Sequential mutation of an antibody Fv against an ArpU family transcriptional regulator

The target is an ArpU family transcriptional regulator.

Target sequence: MSAQVQEQLSFLQPVNETEVRKAVVKELKEYKTLRVALQNRQELREKGIGQLFPRLQPTETINELKANQIDRALQYSLDEIERRIVEEKYLSTSRVKDINVYLDLGLTKDQYYTKKKDAIRQIATALGMI

Starting Fv, heavy chain then light chain, each numbered sequentially from its first residue: VH: QVQLQESGPGLVAPSQSLSITCTVSGFSLTDYDVNWVRQPPGKGLEWLGMIYLTGKKKYNSALKSRLSISKDNSKSQVFLKMNSLHTDDTARYYCARTPSRRFDYWGQGTTVTVSS VL: DIVLTQSPASLSASVGETVTITCRASGNVGYYLAWYQQKQGKSPQLLVYYTSKLADGVPSRFSGSGSGTQYSLKINSLQPDDFGSYYCQHTNKGYTFGGGTKLEIK

This is the structural model for those sequences.
């Protein structure tokens, strides 16, 4: 394969994996917060109360759409191991180290990082980031 | 169609061992965890333990010394063994499929009576 | 280990009423709380998972809520088929059930 063809194939490959991972992780952190916000809004609706705190940005519809899209990505675009990794690493009540996650799941280090990378890529694809 | 079915001995003497087989269909044991739960007559649900899709096992700490869980992926079977039975171990025993932190399909359960 | 305490232990209500069953955890269980219904003589059935998501086929008159250590299952407009026992379950580093709530129709 000529160097020119190899350069064009490199241009067609997916963008920076580190950048993709950072973007997905940011959205997953927001998703945790969005779940709390939706839950609080549901409570106010049930009690007939408009709002308790000042509204600094009109983001409710966007936040609901984001939470729903991330929810569908987690439920329908991942296999069971991929989902467990994302849930344990990024969506648990406290942050945990990668080694604690893969030991708890009974995965080798290589299996864990391969599946985590695949999960991140599947979420990015489902959300239209790549 | 997802199904789980427990098969056990029915009646077992105290101090003996209990073995129950959970036979599954409609899914692979390499794709889902399986959990064991029991329910004494007229009482609530008690989690016994689980086997992860990876083969890793976890047990209820109160029962850990007497429990062993294993599986045969090729036969679609999960096994529960409990040693040193007491009459308090009389219960209906269930296996359940577990996608991510919920038991979405349960077997109908098998009753085990521990009595002399 | 985290202990789940359900209240009330027993509850009687009429068809058409709205009831709420509570589940209190001895520590933070987060998002991963589930609810099960068990009718007499039957296996438990999943109602709610991830605190508030309804399992497939569950009527919308059921709803789950809560966070941290306090969780609730609400049943609007009780139907005759709703009687039975209800169990909460946390799923952090193992699985533990609450003691159950028996719902009896008046």
């Amino acid at each position: 394969m000529s160097a020119q063809v190899q350069e064009q194939l490199s241009f067609l490959q997916p963008v920076n994996e580190t950048e993709v991972r950072k973007a997905v992780v940011k959205e997953l952190k927001e998703y945790k917060t969005l779940r709390v916000a939706l839950q609080n809004r549901q409570e106010l609706r049930e009690k007939g109360i408009g709002q308790l705190f000042p509204r600094l940005q009109p983001t409710e519809t966007i936040n609901e759409l984001k939470a729903n899209q991330i929810d569908r990505a987690l439920q329908y675009s991942l296999d069971e191991i991929e989902r467990r990794i994302v849930e344990e690493k990024y969506l648990s009540t406290s942050r945990v180290k990668d080694i604690n996650v893969y030991l708890d799941l009974g995965l080798t280090k290589d299996q864990y990082y391969t599946k985590k990378k695949d999960a991140i890529r599947q979420i990015a694809t489902a959300l239209g980031m790549i | 169609q997802v199904q789980l079915q427990e098969s056990g001995p029915g009646l077992v003497a105290p101090s003996q061992s209990l073995s129950i087989t959970c036979t599954v269909s409609g899914f692979s044991l390499t794709d889902y965890d399986v959990n064991w739960v029991r329910q004494p007559p007229g009482k609530g649900l008690e989690w016994l333990g689980m086997i992860y899709l990876t083969g890793k096992k976890k047990y209820n700490s109160a029962l850990k010394s007497r429990l062993s869980i294993s599986k045969d992926n090729s036969k679609s079977q999960v096994f529960l063994k409990m040693n040193s039975l007491h009459t308090d171990d009389t219960a209906r025993y269930y296996c359940a499929r577990t996608p991510s932190r919920r038991f979405d399909y349960w077997g109908q359960g098998t009753t085990v009576t521990v009595s002399s | 280990d985290i202990v789940l305490t359900q209240s009330p232990a027993s509850l009687s209500a009429s068809v058409g009423e709205t009831v709420t069953i509570t589940c209190r955890a001895s520590g933070n269980v987060g998002y991963y709380l589930a609810w099960y219904q068990q009718k007499q003589g039957k296996s438990p059935q999943l109602l709610v998972y991830y605190t508030s998501k309804l399992a497939d086929g569950v009527p919308s008159r059921f709803s789950g809520s809560g966070s941290g250590t306090q969780y609730s299952l609400k049943i609007n407009s009780l139907q005759p088929d709703d009687f039975g026992s209800y169990y909460c379950q946390h799923t952090n580093k193992g699985y533990t059930f609450g003691g159950g709530t028996k719902l009896e129709i008046k």

All structures here are computer models, and the binding effects are predictions scored on those modelled interfaces; none of it is measured.

1. Round 1 combines two heavy-chain mutations, L53W in CDR-H2 and P99N in CDR-H3. According to the structural model, L53W/P99N greatly decreases binding to the target, so the starting Fv remains the parent sequence. In the parent, heavy-chain Leu53 packs against target Glu80 and Ile81, while heavy-chain Pro99 makes only marginal contact with Glu80. Neither Trp53 nor Asn99 settles into a reliable modelled position. The bulk of tryptophan may be too much for the site that leucine fills, but the pair does not show which mutation does the damage.

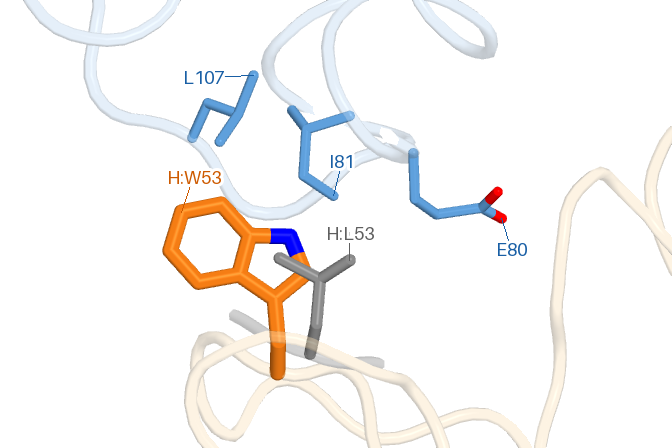
Close-up of heavy-chain L53W, with the old side chain gray, the new one orange and target residues Glu80, Ile81 and Leu107 blue. These views use one predicted model apiece and draw its polar contacts as dashes; the description keeps to bonds found in a majority of the models.

2. Round 2 places the mutation N92E in light-chain CDR-L3. Variant N92E has a higher predicted target affinity than the parent sequence, and it becomes the new parent. Light-chain Asn92 has no lasting contact with the target. Glu92 packs against target Thr93 and hydrogen-bonds to both its side chain and its backbone. Elsewhere, heavy-chain Lys56 loses a hydrogen bond to the backbone of target Asp104, and heavy-chain Ser100 loses one to Glu87. The longer, polar glutamate probably helps by engaging a polar residue that asparagine leaves unused.

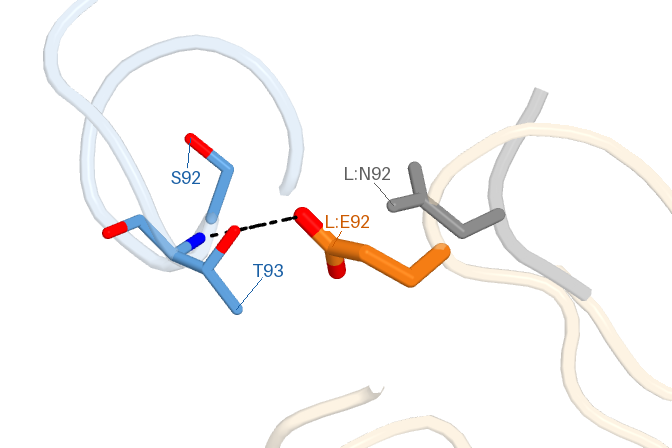
Close-up of light-chain N92E, with target residues Ser92 and Thr93.

3. Round 3 joins two heavy-chain mutations, K56R in CDR-H2 and R102Y in CDR-H3. For K56R/R102Y, the model expects binding to fall, and the parent sequence is retained. Heavy-chain Lys56 hydrogen-bonds to the backbone of target Leu103 and packs on Leu105 and Gly106. Arg56 keeps these contacts and adds a salt bridge, packing and a backbone-directed hydrogen bond at Asp104. Residue 102 has no lasting contact as either arginine or tyrosine. Heavy-chain Ser100, however, loses its hydrogen bonds to Glu80 and its packing on Arg83, gaining only a hydrogen bond to Glu87. That loss may outweigh the extra contacts of Arg56, though the two mutations cannot be separated.

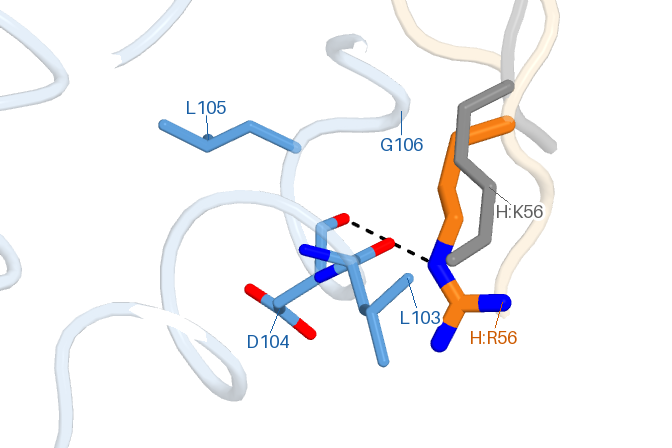
Close-up of heavy-chain K56R, with target residues Leu103, Asp104, Leu105 and Gly106.

4. Round 4 tests Y32F in light-chain CDR-L1. The Y32F substitution is predicted to enhance affinity for the target, and it is carried forward into the parent sequence. Light-chain Tyr32 packs on target Glu87 alone, whereas Phe32 packs on Glu87, Leu91 and Ser92. Light-chain Tyr31 now also packs on target Tyr31, and heavy-chain Arg102 hydrogen-bonds to Gln75 while lying near the like-charged Arg83. Losing the hydroxyl makes the ring less polar, which plausibly suits the contact with Leu91.

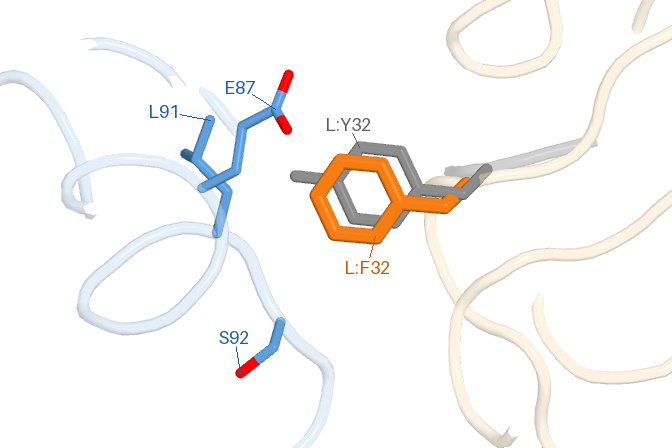
Close-up of light-chain Y32F, with target residues Glu87, Leu91 and Ser92.

5. Round 5 introduces Y95H in light-chain CDR-L3. According to the structural model, Y95H leaves binding to the target essentially unaffected, and the parent sequence stands. Light-chain Tyr95 only grazes target Arg84 in this parent, and His95 has no steady contact. Heavy-chain Ser100 exchanges a hydrogen bond to Glu80 for one to Glu87, on which heavy-chain Arg101 now packs. With so little contact to lose at position 95, a neutral prediction is unsurprising.

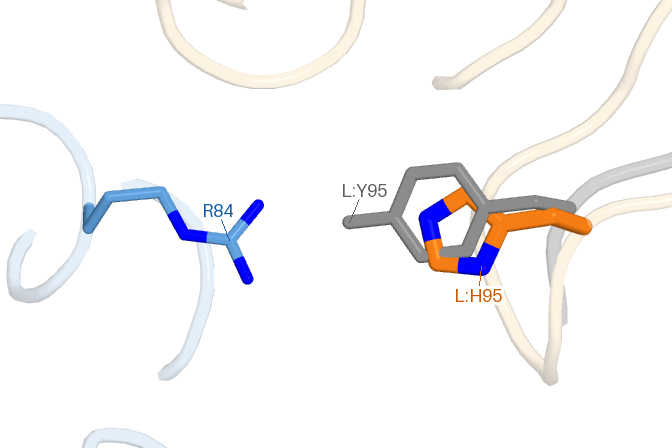
Close-up of light-chain Y95H, with target residue Arg84.

6. Round 6 makes the mutation T54N in heavy-chain CDR-H2. Variant T54N has a lower predicted target affinity than the parent sequence, which is kept. Both heavy-chain Thr54 and Asn54 hydrogen-bond to the backbone of target Leu105, but only threonine packs on Gly106. Heavy-chain Lys56 also leaves Gly106, though it gains a salt bridge and a hydrogen bond at Asp104, and heavy-chain Ser100 loses a hydrogen bond to Glu80. Asparagine lacks threonine's methyl group, so weaker packing at Gly106 is a reasonable explanation.

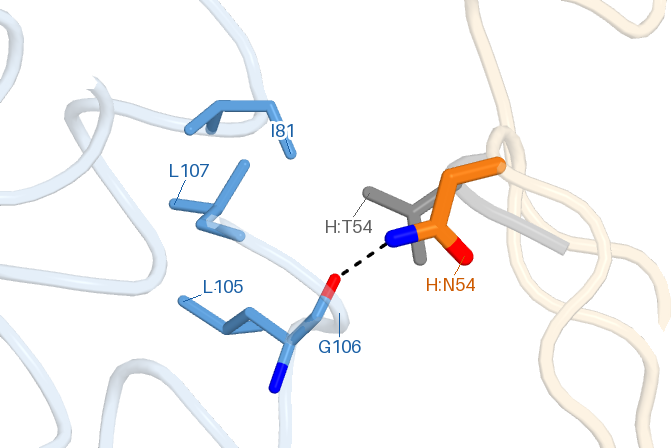
Close-up of heavy-chain T54N, with target residues Ile81, Leu105, Gly106 and Leu107.

7. Round 7 examines G30S in light-chain CDR-L1. For G30S, the model expects binding to fall, and the parent sequence is unchanged. Light-chain Gly30 lies at the edge of contact with target Thr93, and Ser30 packs on it more fully. At the same time, heavy-chain Arg102 loses its hydrogen bond to Gln75 and moves away from Arg83. The local contact improves, so the contacts at position 30 do not account for the result.

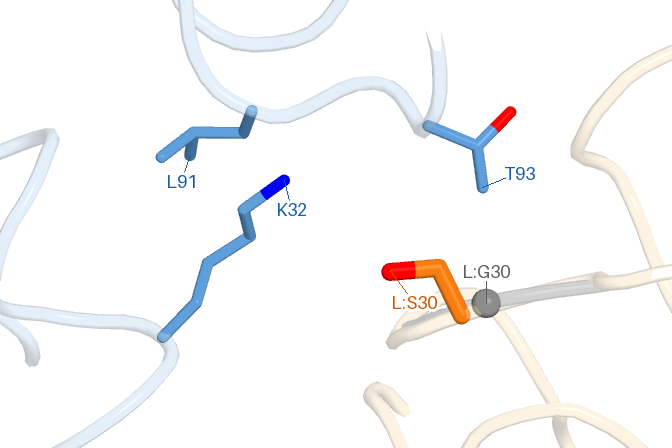
Close-up of light-chain G30S, with target residues Lys32, Leu91 and Thr93.

8. Round 8 replaces a light-chain CDR-L2 residue through K53R. The K53R substitution is predicted to be neutral with respect to affinity for the target, and the parent sequence is retained. Light-chain Lys53 packs on target Asp71. Arg53 does so too, adding a salt bridge with Asp71 and packing on Arg35, whose like charge is now close by. Attraction to the aspartate and repulsion from the arginine may roughly cancel.

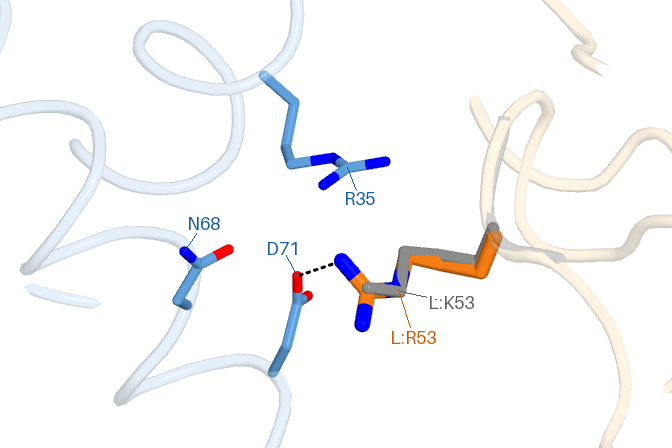
Close-up of light-chain K53R, with target residues Arg35, Asn68 and Asp71.

9. Round 9 pairs the heavy-chain mutations Y52L in CDR-H2 and P99F in CDR-H3. According to the structural model, Y52L/P99F increases binding to the target, and both mutations enter the parent sequence. Heavy-chain Tyr52 packs on target Leu105 and hydrogen-bonds to Arg84; Leu52 keeps only the packing. Heavy-chain Pro99 barely meets Glu80, whereas Phe99 packs on Arg83. Heavy-chain Lys58 now packs on Asp104 but sits near the like-charged Arg84, and heavy-chain Ser100 trades a hydrogen bond to Glu80 for one to Glu87. The larger aromatic surface at position 99 may contribute, but the gain belongs to the pair.

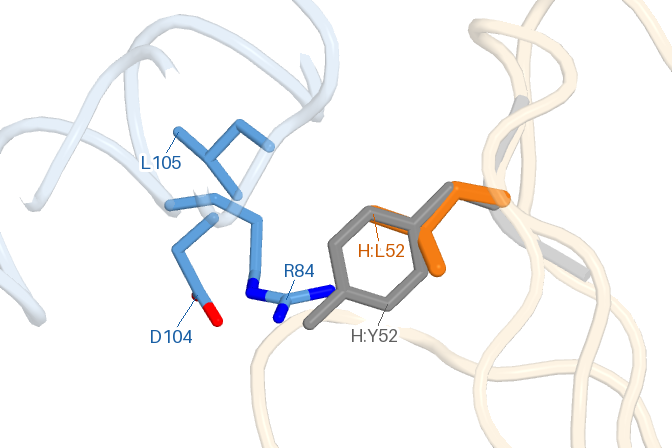
Close-up of heavy-chain Y52L, with target residues Arg84, Asp104 and Leu105.

10. Round 10 combines heavy-chain R102K in CDR-H3 with light-chain Y31I in CDR-L1. Variant R102K/Y31I has a predicted target affinity similar to that of the parent sequence, which is kept. Heavy-chain Lys102 preserves arginine's hydrogen bond to target Gln75. Light-chain Tyr31 hydrogen-bonds to target Tyr31 and packs on it and on Arg35; Ile31 packs on Leu91 instead. Light-chain Tyr50 and Tyr95 lose hydrogen bonds to Gln75 and Arg84, respectively. Nonpolar contact with Leu91 may offset some of these losses, but the separate effects are unknown.

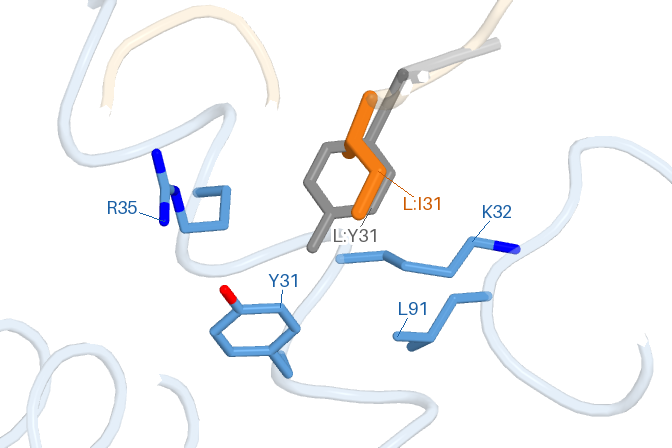
Close-up of light-chain Y31I, with target residues Tyr31, Lys32, Arg35 and Leu91.

11. Round 11 returns to light-chain CDR-L2 with K53L. For K53L, the model expects binding to hold, and the parent sequence stays in place. Light-chain Lys53 packs on target Asp71 and forms a salt bridge with it. The uncharged Leu53 gives up both contacts and packs on Arg35. Light-chain Tyr50 and Tyr95 again lose their hydrogen bonds to Gln75 and Arg84. The Asp71 salt bridge therefore appears to add little to predicted binding.

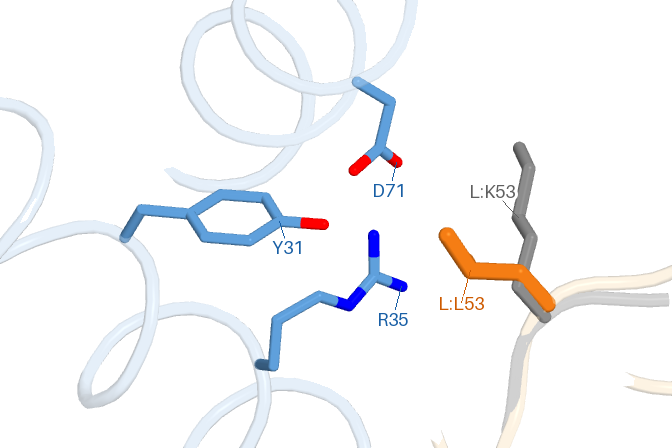
Close-up of light-chain K53L, with target residues Tyr31, Arg35 and Asp71.

12. Round 12 tests Y50I, also in light-chain CDR-L2. The Y50I substitution is predicted to be neutral with respect to affinity for the target, and the parent sequence is not replaced. Light-chain Tyr50 hydrogen-bonds to target Gln75 and Glu87 and packs on Glu87. Ile50 merely skims Tyr31, Arg35 and Asp71. Light-chain Tyr31 shifts its packing from Arg35 to Leu91. Judged by contacts alone, a loss would be expected, and the model does not explain its absence.

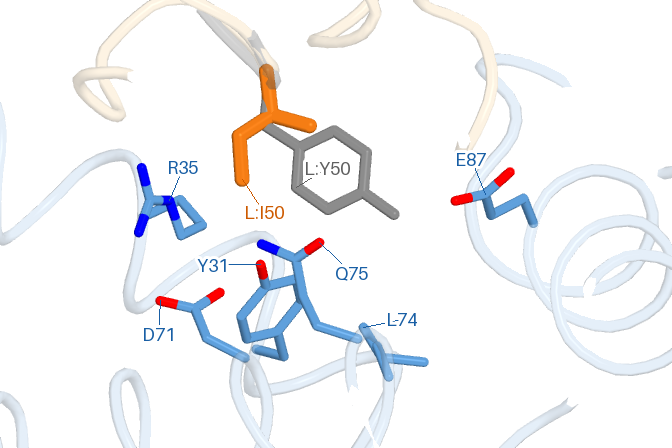
Close-up of light-chain Y50I, with target residues Tyr31, Arg35, Asp71, Leu74, Gln75 and Glu87.

13. Round 13 makes the light-chain CDR-L2 mutation S52A. According to the structural model, S52A leaves binding to the target largely unaffected, and the parent sequence remains. Light-chain Ser52 hydrogen-bonds to target Arg35 and packs on Gln39, while Ala52 has only slight contact with Arg35. Alanine lacks the hydroxyl, so this hydrogen bond seems to matter little to the prediction.

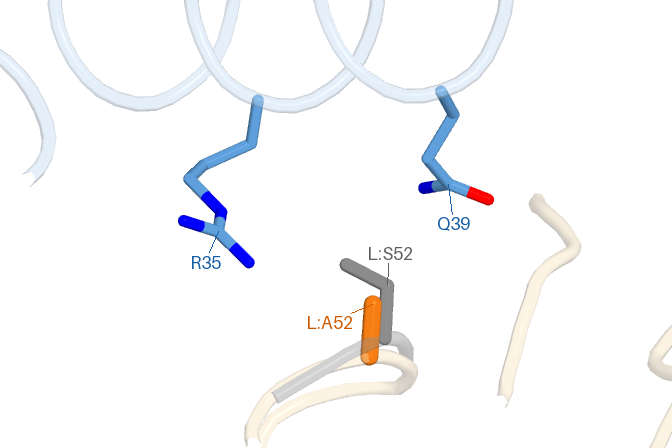
Close-up of light-chain S52A, with target residues Arg35 and Gln39.

14. Round 14 revisits light-chain CDR-L1 with F32H. Variant F32H has a lower predicted target affinity than the parent sequence, so Phe32 is kept. Light-chain Phe32 packs on target Glu87 and Leu91. His32 replaces that packing with a hydrogen bond to the backbone of Leu91, and light-chain Tyr31 loses its contacts with target Tyr31. Histidine is more polar than phenylalanine, which probably makes it a poorer partner for the leucine side chain.

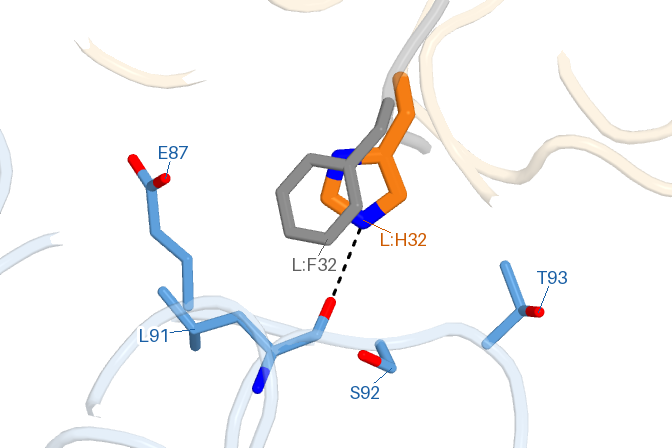
Close-up of light-chain F32H, with target residues Glu87, Leu91, Ser92 and Thr93.

15. Round 15 joins heavy-chain S100G in CDR-H3 with light-chain K53D in CDR-L2. For S100G/K53D, the model expects binding to hold, and the parent sequence is retained. Heavy-chain Gly100 keeps the backbone hydrogen bond to target Glu80 but loses serine's packing on Arg83 and hydrogen bond to Glu87. Light-chain Asp53 exchanges the salt bridge with Asp71 for one with Arg35, leaving like charges close together at Asp71. The new ion pair may compensate for lost contacts, but the combined result could hide opposing effects.

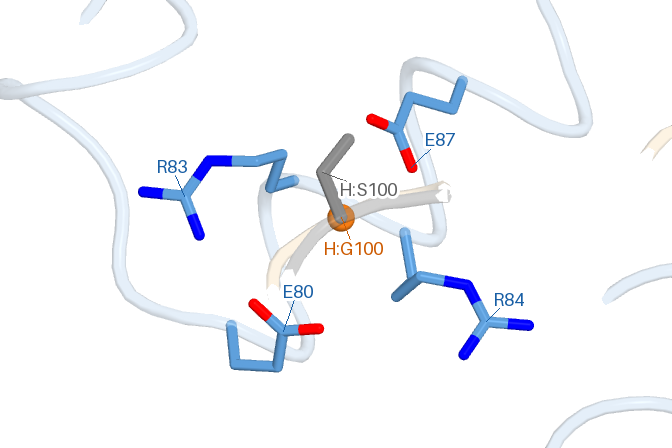
Close-up of heavy-chain S100G, with target residues Glu80, Arg83, Arg84 and Glu87.

The best predicted design is the round 9 variant, which carries light-chain N92E and Y32F with heavy-chain Y52L and P99F. Its predicted affinity is far higher than that of the starting Fv.

Best design, heavy chain then light chain: VH: QVQLQESGPGLVAPSQSLSITCTVSGFSLTDYDVNWVRQPPGKGLEWLGMILLTGKKKYNSALKSRLSISKDNSKSQVFLKMNSLHTDDTARYYCARTFSRRFDYWGQGTTVTVSS VL: DIVLTQSPASLSASVGETVTITCRASGNVGYFLAWYQQKQGKSPQLLVYYTSKLADGVPSRFSGSGSGTQYSLKINSLQPDDFGSYYCQHTEKGYTFGGGTKLEIK

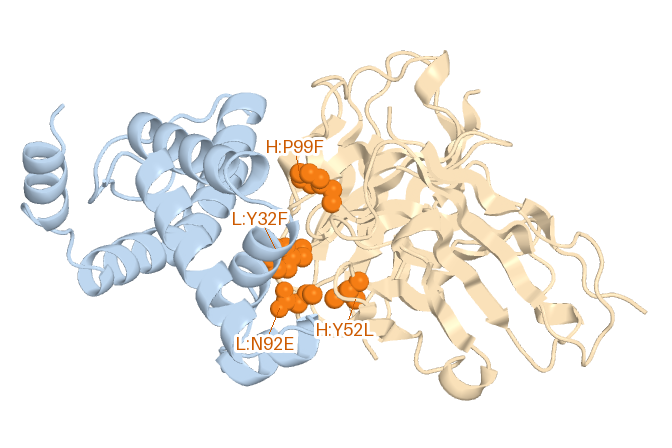
The whole final complex, with the target pale blue, the binder pale orange and the side chains that differ from the start shown as orange spheres.

Taken together, the predictions favor a binder that matches nonpolar side chains to the target's leucines and places polar ones where they meet polar partners. Light-chain position 32 gives the clearest lesson: phenylalanine, packed near Leu91, is preferred to both tyrosine and histidine. At light-chain position 92, glutamate is favored for its contacts with Thr93. Heavy-chain position 54 calls for a small side chain that can both hydrogen-bond and pack, as threonine does and asparagine does less well. Light-chain position 30 is best left as glycine, for reasons the contacts do not reveal.

Other lessons are less certain. Leucine at heavy-chain position 52 and phenylalanine at 99 are favored as a pair. Leucine at 53, against Glu80 and Ile81, is worth keeping, since tryptophan there coincides with a large predicted loss, although P99N is present too. Lysine at 56 is also the cautious choice, because K56R was tried only alongside R102Y. Light-chain positions 50, 52 and 53 tolerate change in the predictions, as does 95 in the background where it was tested, so their hydrogen bonds and salt bridges are weak guides for design. The modelled salt bridges from heavy-chain Asp33 to Arg84, Lys58 to Asp104 and Arg101 to Glu88 fit the target's charges, but no mutation tests them. What the predictions advise against is added bulk at heavy-chain position 53, added polarity at light-chain position 32, and counting contacts as though each one must improve binding.